Designing a nanobody against a DUF5659 domain from Methanospirillum

This site poses a problem of mixed chemistry. Its strands carry methionines and other hydrophobic side chains among lysines and a glutamate, and a neighbouring loop presents two aspartates. A binder has to cover the greasy parts without leaving charged groups stranded away from water. The target is a DUF5659 domain-containing protein from Methanospirillum, and the binder is a 122-residue nanobody. All structures and binding effects here come from computation, and none is a laboratory measurement.

Target sequence: MNILKRKRTSKCTSGALVHEYTLSEPVDMSFIGLLGSFGSVEKKVMGDLVMFTFQKDEWFTLKGMSDDPIFYTTCQKSDSKAAEEFIDNLLTTYNNQQQEDGSGV

Starting nanobody: QVQLQESGGGLVQPGGSLRLSCSASGSDVEDLSMGWYRQALGKQRELVANILPSGRTVYIDSVKGRFTISRDNAKNMVYLQMNSLKPEDTAVYFCNAVDVARWSFDGDGDYWGQGTQVTVSS

The two are predicted to dock like this:
């Protein structure tokens, strides 16, 4: 799973920035499960879809849907570098877990 | 603020067809998760179909192959084509829009129409 596109949206509140990330593959339940090890995840089940909100402490929010290659992040401008570093670590961790199933070693 | 208006409901015989329409204002439908829910008398509201900002579609199993969700971004409209209708499809159908970037359990970013009745009876 890699980032294909990142863009700032016009949706801003109280100095918070919202970014849209397009991924190389859809978000799956393994990705949503991994988020739970980094912070709190709230979910709404919509048939076969799961809409989710991830919160890391009080500074970073990530929102999306299962089976969709787009998620949205919200943080203050001063936290933008930390948010990018967190997302890179998250994707690296996810990618390593997908390779450790015994098929790629 | 997003406002939604449904139309196209009515009475049809089993095996018949209807097309529901949802007109949106206040935001572009291509930026929203747009969907149709239904509520039969005495039951909880359930998802029927959804179209994501990416254009990806999702259906519940009971309507797969019979119902098709689509959107027209130029007209800011979402449609539900319902074919091979059955008595169990009888319900009030609601248009729903979700702004995924704003959505919370408190109801932020979650918008609903007033509903349109679909009745499938011989």
């Amino acid at each position: 799973m890699n980032i294909l596109k990142r863009k700032r949206t016009s949706k801003c509140t109280s100095g918070a920035l919202v970014h849209e990330y397009t991924l190389s593959e859809p978000v799956d339940m393994s990705f949503i499960g991994l988020l739970g090890s980094f912070g709190s995840v709230e979910k709404k089940v919509m048939g076969d879809l799961v809409m989710f909100t991830f919160q890391k402490d009080e500074w970073f929010t990530l929102k999306g849907m299962s089976d969709d290659p787009i998620f949205y992040t919200t943080c203050q401008k001063s936290d933008s570098k930390a948010a990018e570093e967190f997302i890179d670590n998250l994707l690296t961790t996810y990618n390593n877990q997908q390779q450790e199933d015994g098929s790629g070693v | 603020q997003v406002q939604l208006q449904e139309s196209g409901g009515g009475l049809v015989q089993p095996g018949g067809s209807l097309r529901l329409s949802c007109s949106a204002s206040g935001s572009d439908v291509e930026d929203l998760s747009m969907g149709w829910y239904r509520q039969a008398l005495g039951k909880q509201r359930e998802l029927v179909a959804n179209i994501l900002p990416s254009g990806r579609t999702v259906y519940i199993d009971s309507v797969k192959g019979r119902f098709t969700i689509s959107r027209d971004n130029a007209k800011n409209m979402v449609y539900l084509q319902m074919n091979s209708l059955k008595p169990e499809d009888t319900a009030v159908y609601f248009c729903n829009a979700v702004d995924v970037a704003r959505w919370s359990f408190d109801g932020d970013g979650d918008y609903w129409g007033q509903g349109t009745q679909v009745t499938v009876s011989s």

Numbering runs sequentially along each chain, not by an antibody scheme. Every mutation is in the binder. Each mutant is made from and compared with the running best, which at first is the starting nanobody.

Q: What is the predicted binding consequence of R to K at position 102 with F to Y at position 105?

A: None. Both sit in CDR3. Binder residue 102 only grazes the target either way. Y105 still lies against target E42 but loses the contact phenylalanine makes with K43, while binder S33 leaves target M65. The pair is not kept.

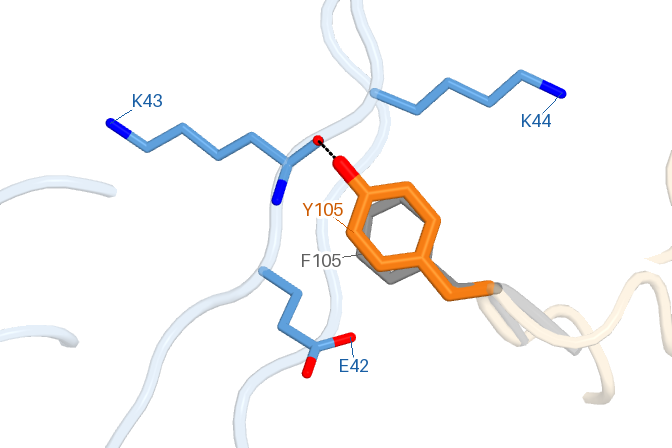
F to Y at position 105 near target E42, K43 and K44, with the old side chain gray, the new one orange and target residues blue. In every panel, a dashed line is a polar contact in that particular model; only those that persist from model to model count as bonds in the text.

Q: Does R to K at position 56 reduce predicted binding to the target?

A: No, it holds. In CDR2, lysine rests on target D67 and hydrogen bonds to its backbone, as arginine does, and adds a salt bridge. Either positive side chain seems to suit this acidic loop, perhaps because an exposed ion pair gains little in water. R56 stays.

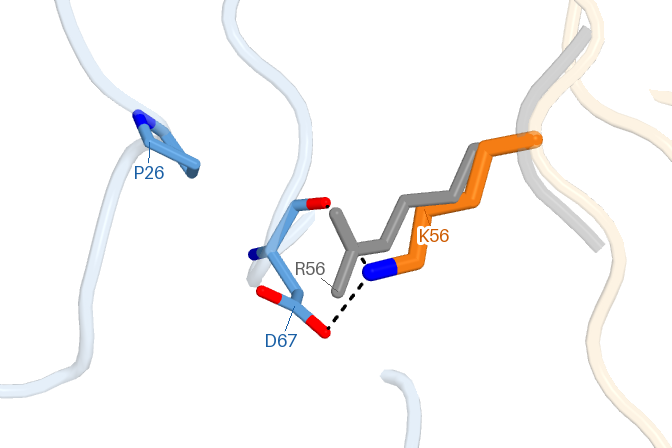
R to K at position 56, with target P26 and D67.

Q: If we introduce L to D at position 52 and F to W at position 105, should we expect the binder to improve?

A: No, expect a decline, though the mutant's placement on the target is too uncertain to give new contacts. In the running best, L52 of CDR2 touches target L49, M65 and D68, and F105 touches E42 and K43. Aspartate plausibly suits neither hydrophobic neighbours nor another acid, but the tryptophan may share the blame. Both are dropped.

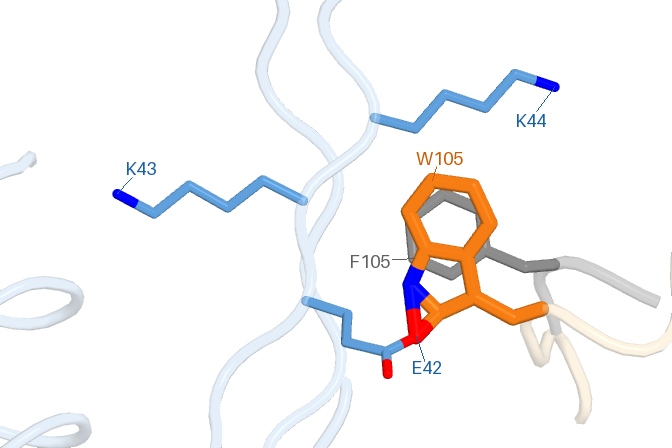
F to W at position 105, with target E42, K43 and K44.

Q: Is V to L at position 100 with R to W at position 102 predicted to be affinity-enhancing, affinity-reducing or affinity-neutral?

A: Affinity-neutral. V100 in CDR3 nestles against target K63, G64, M65 and Y72, whereas leucine keeps only Y72. W102 settles on target K11, T13 and V18, a surface arginine hardly uses. A loss may be cancelling a gain, and the running best is unchanged.

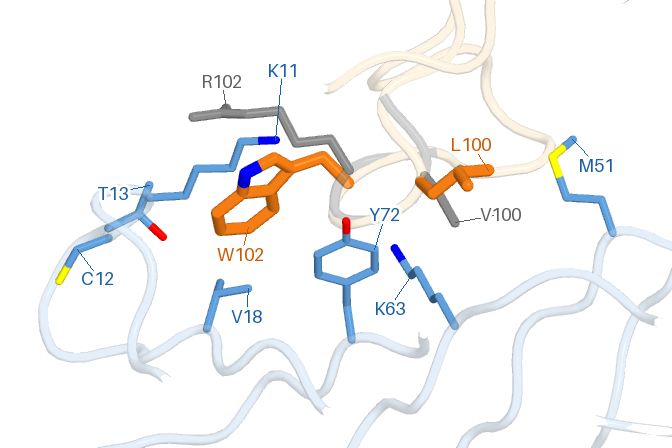
V to L at position 100 and R to W at position 102, with target K11, T13, V18, K63 and Y72.

Q: What verdict describes the predicted effect on binding of R to K at position 102 alone?

A: None. Arginine brushes target K11, T13 and K63, and lysine brushes K11 and K63, so one loosely engaged positive charge replaces another. This suggests that tyrosine at 105 in the first mutant is also about neutral. R102 remains.

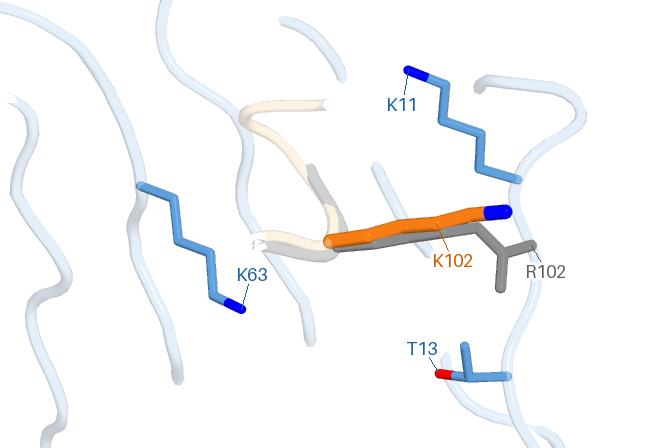
R to K at position 102, with target K11, T13 and K63.

Q: Do W to F at position 103 and S to T at position 104 reduce predicted binding?

A: No, they increase it greatly. The smaller CDR3 ring gives up target K44 and F52 but keeps its packing on M51 and its backbone hydrogen bond to K63. T104 skims K63, where serine has no lasting contact, and binder F105 now reaches target K44. The loop may seat more comfortably, but neither mutation can be credited alone. This becomes the running best.

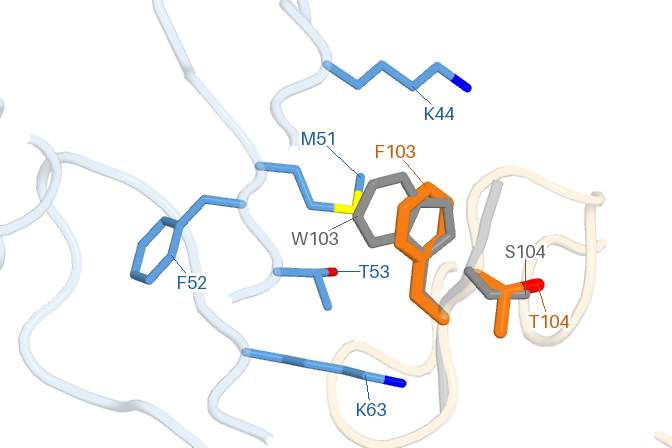
W to F at position 103 and S to T at position 104, with target K44, M51, F52, T53 and K63.

Q: If we introduce A to P at position 101, should we expect the binder to improve?

A: Yes, improvement is expected. Proline keeps alanine's contact with target Y72, and its backbone gains a hydrogen bond to target K63. Because proline's ring restricts the main chain, it may hold CDR3 in a shape that presents the carbonyl to that lysine. P101 joins the running best.

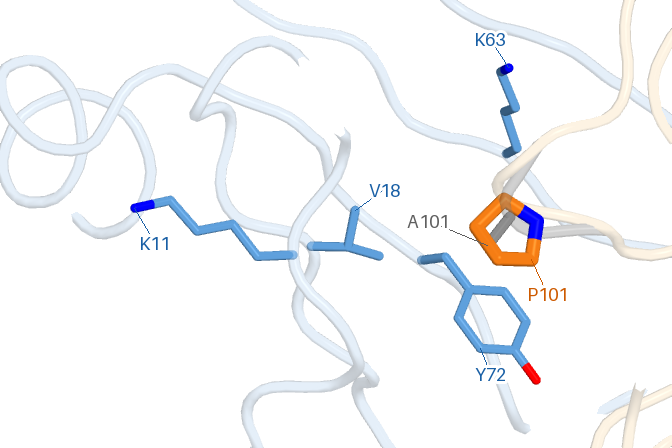
A to P at position 101, with target K11, V18, K63 and Y72.

Q: How would you categorise the predicted effect on affinity of R to H at both positions 56 and 102?

A: Affinity-reducing. R56 lies on target P26 and hydrogen bonds to the backbone of D67, which the shorter, mostly uncharged histidine scarcely reaches. H102 gains packing on target K11 and a hydrogen bond to its backbone. The loss at 56 is the likelier cause, though it is not tested separately. Both arginines stay.

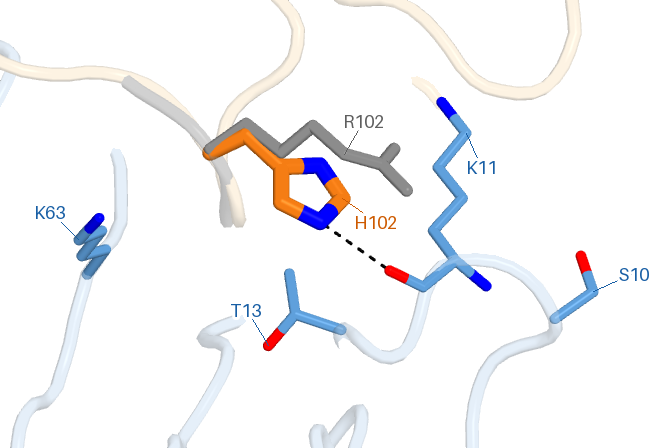
R to H at position 102, with target S10, K11, T13 and K63.

Q: What binding consequence is predicted for F to Y at position 103?

A: None. Tyrosine preserves the packing on target M51 and the backbone bond to K63, and binder R56 forms a salt bridge with target D67. The shared ring appears to do the work, with the hydroxyl merely tolerated. F103 is retained.

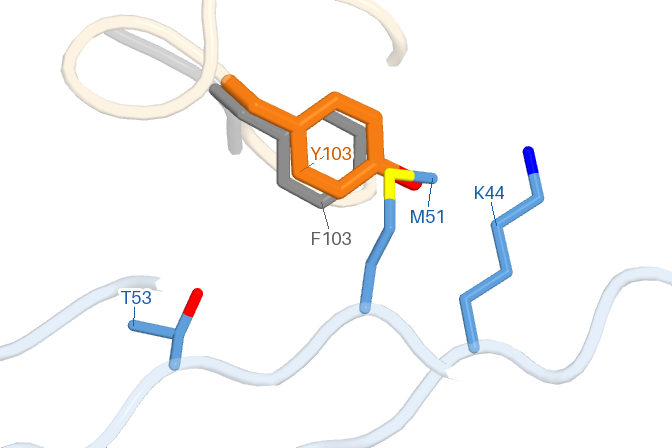
F to Y at position 103, with target K44, M51 and T53.

Q: Does P to R at position 101 reduce predicted binding?

A: Yes, sharply. Arginine still touches target Y72, but the backbone hydrogen bond to K63 disappears. The loop probably loses proline's stiffness, and a long positive side chain is a poor match for the nearby target K11 and K63. P101 stays.

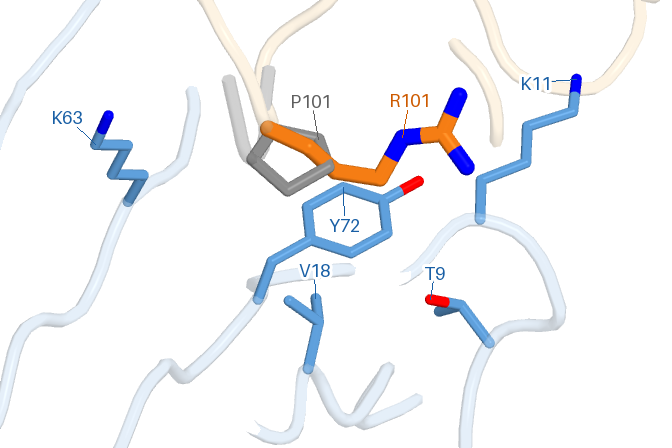
P to R at position 101, with target K11, V18, K63 and Y72.

Q: With P to F at position 101 and F to I at position 105, should we expect the binder to improve?

A: No, expect a steep decline, with no reliable bound arrangement to inspect. The mutant removes the proline that meets target K63 and Y72 and the ring that covers E42, K43 and K44. Either could matter, although arginine has already shown that 101 is sensitive. Neither mutation is kept.

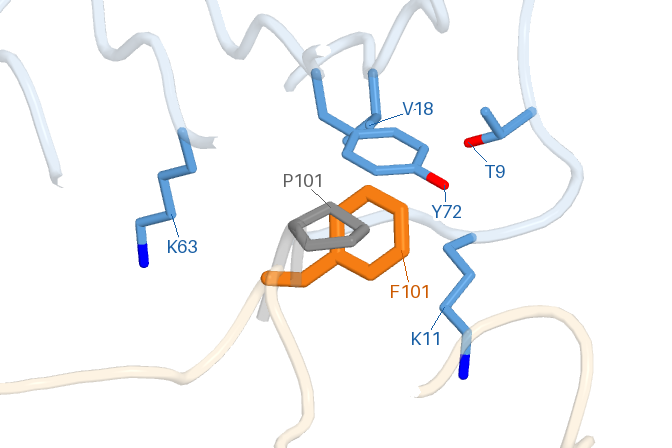
P to F at position 101, with target K11, V18, K63 and Y72.

Q: Is S to I at position 54 predicted to enhance affinity, reduce it or leave it alone?

A: It is predicted to reduce it. S54 in CDR2 hydrogen bonds to target D68 and fits against P69 and I70. Isoleucine has no hydroxyl to offer the aspartate and retains only I70. A small polar side chain appears to suit this spot, and serine stays.

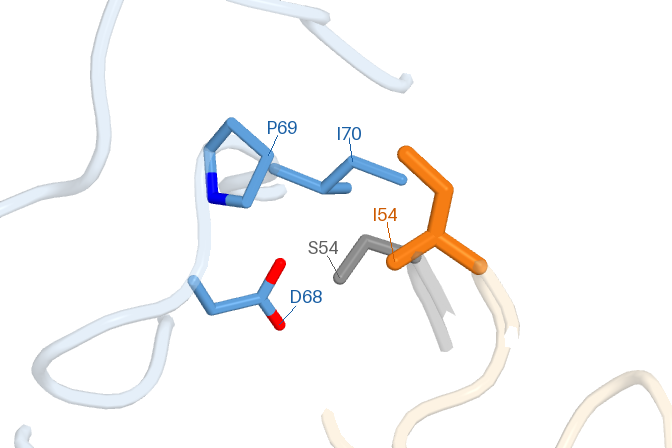
S to I at position 54, with target D68, P69 and I70.

Q: Give a verdict on the predicted binding consequence of L to Y at position 52 with V to I at position 58.

A: None. In CDR2, Y52 keeps target M65 and D68, adds D67 and hydrogen bonds to the backbone of S66. I58 presses on target L49, which valine only grazes. Other contacts form too, but binder S54 loses its hydrogen bond to D68 and its packing on P69, which may offset the gains. The pair is set aside.

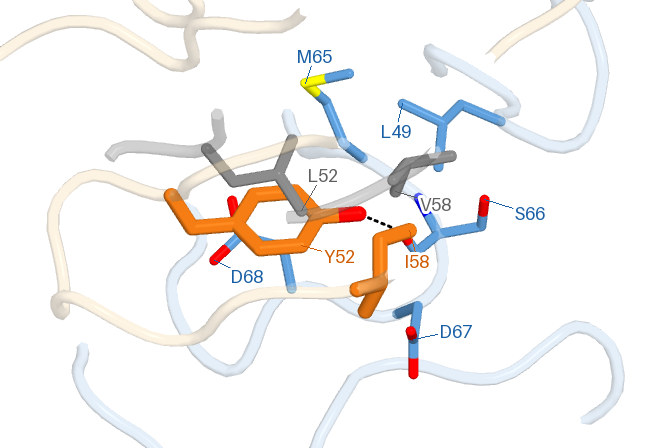
L to Y at position 52 and V to I at position 58, with target L49, M65, S66, D67 and D68.

Q: Does F to E at position 103 weaken predicted binding?

A: Yes, it does. Glutamate forms a salt bridge with target K44 while keeping the M51 contact and the backbone bond to K63, and binder F105 gains target M51 and F52. The contacts alone do not explain the decline. Possibly the cost of taking a charge out of water beside methionine outweighs the ion pair. F103 stays.

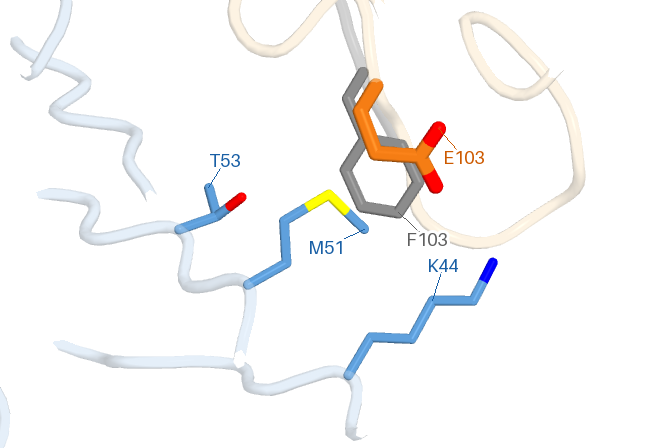
F to E at position 103, with target K44, M51 and T53.

Q: If we introduce L to M at position 52, should we expect the binder to improve?

A: No, expect no meaningful change. Methionine keeps target D68 and trades M65 for D67, while binder R56 gains a salt bridge to D67. The position seems to accept different sizeable, uncharged side chains. L52 remains.

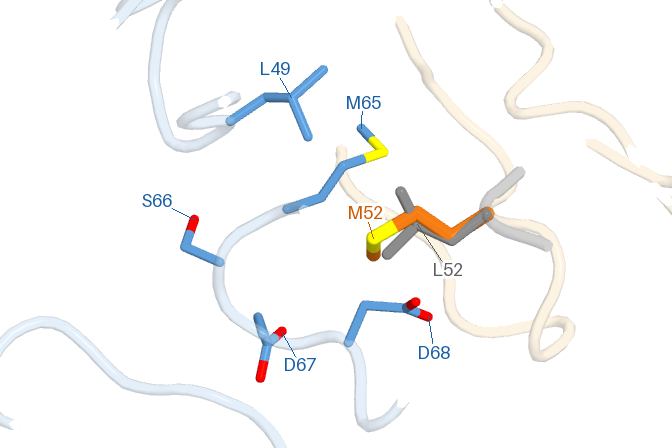
L to M at position 52, with target M65, D67 and D68.

Q: Which category fits the predicted affinity change for V to I at position 98 with R to L at position 102?

A: Affinity-enhancing. In CDR3, I98 contacts target M46 where valine contacts M51, and binder V100 takes up M51. L102 only skirts target T13 and K63, and binder S54 adds a backbone hydrogen bond to target D68. Better cover of the methionines or less positive charge near K63 could be responsible. Both mutations enter the running best.

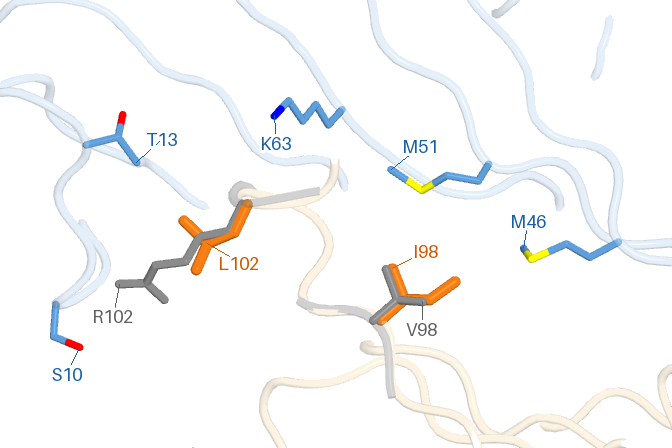
V to I at position 98 and R to L at position 102, with target T13, M46, M51 and K63.

Q: What is the predicted binding consequence of F to G at position 103?

A: Decline, and a large one. The backbone bond to target K63 survives, but the ring's packing on K44 and M51 is gone. Binder V100 also loses M51, and binder D31 comes near the like-charged target E20. Although F105 shifts onto M51, it apparently cannot replace the missing ring, and glycine may loosen the loop. F103 stays.

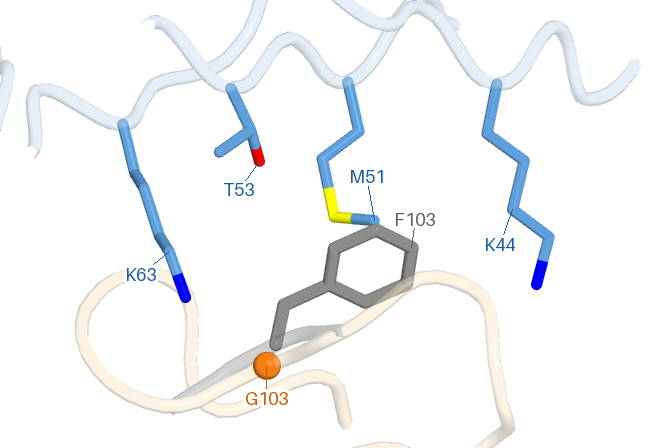
F to G at position 103, with target K44, M51, T53 and K63.

Q: Does N to I at position 50 reduce predicted binding?

A: No, it holds. At the start of CDR2, asparagine touches target L49, and isoleucine reaches both L49 and M46, a good chemical match. Among other shifts, however, binder L47 leaves L49 and binder S54 loses P69 and its backbone bond to D68, so the changes may balance. N50 is retained.

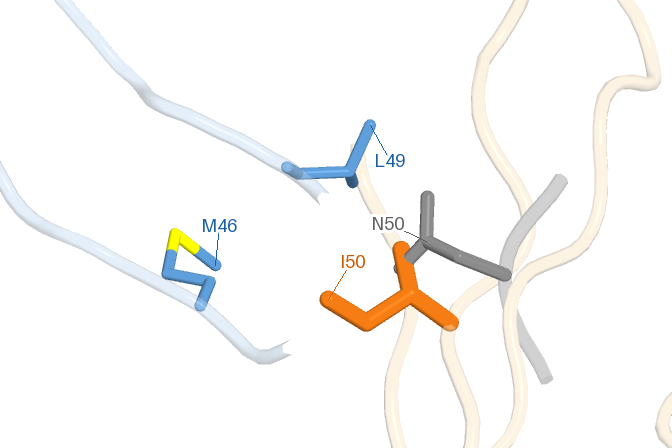
N to I at position 50, with target M46 and L49.

Q: If we introduce P to I at position 53, should we expect the binder to improve?

A: Yes, improvement is expected. This CDR2 proline makes only glancing contact with target D68, I70 and Y72, whereas isoleucine packs against I70 and Y72, probably filling out a hydrophobic patch. Binder framework residues Y37 and L47 also meet target M46, although L47 and L52 leave L49 and S54 leaves I70. This becomes the running best.

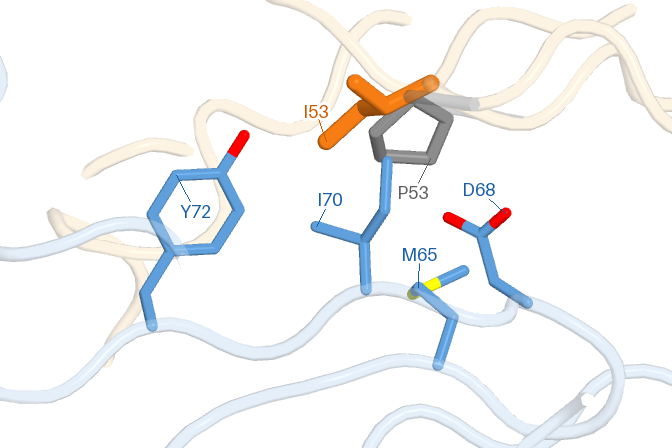
P to I at position 53, with target M65, D68, I70 and Y72.

That last mutant is the best design overall, with a confidently modelled interface and far better predicted binding than the start. It carries forward I53, I98, P101, L102, F103 and T104.

Final nanobody: QVQLQESGGGLVQPGGSLRLSCSASGSDVEDLSMGWYRQALGKQRELVANILISGRTVYIDSVKGRFTISRDNAKNMVYLQMNSLKPEDTAVYFCNAIDVPLFTFDGDGDYWGQGTQVTVSS

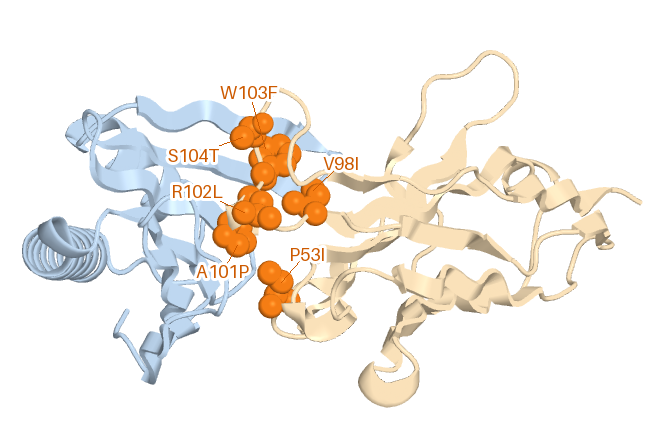
The whole final complex, with the target pale blue, the binder pale orange and side chains that differ from the start as orange spheres.

What does this target want from a binder? In CDR3, the predictions favor proline at 101 against target Y72 and phenylalanine or tyrosine at 103 over target M51, both with backbone bonds to K63. Binder V100 packs between these target residues, F105 covers target E42 to K44, and binder D99 and D110 pair with target K11 and K44, though these acids are never varied. I98 and L102 are supported only as a pair, and T104 only alongside F103.

In CDR2, the predictions favor a sizeable uncharged residue at 52, isoleucine at 53 for target I70 and Y72, serine at 54 for target D68, and arginine or lysine at 56 for target D67. They argue against arginine at 101, glutamate or glycine at 103 and isoleucine at 54. Aspartate at 52, histidine at 56 and phenylalanine at 101 are also suspect, on evidence from double mutants only. Throughout, well-fitted hydrophobic packing and preserved hydrogen bonds appear to matter more to predicted binding than an extra salt bridge.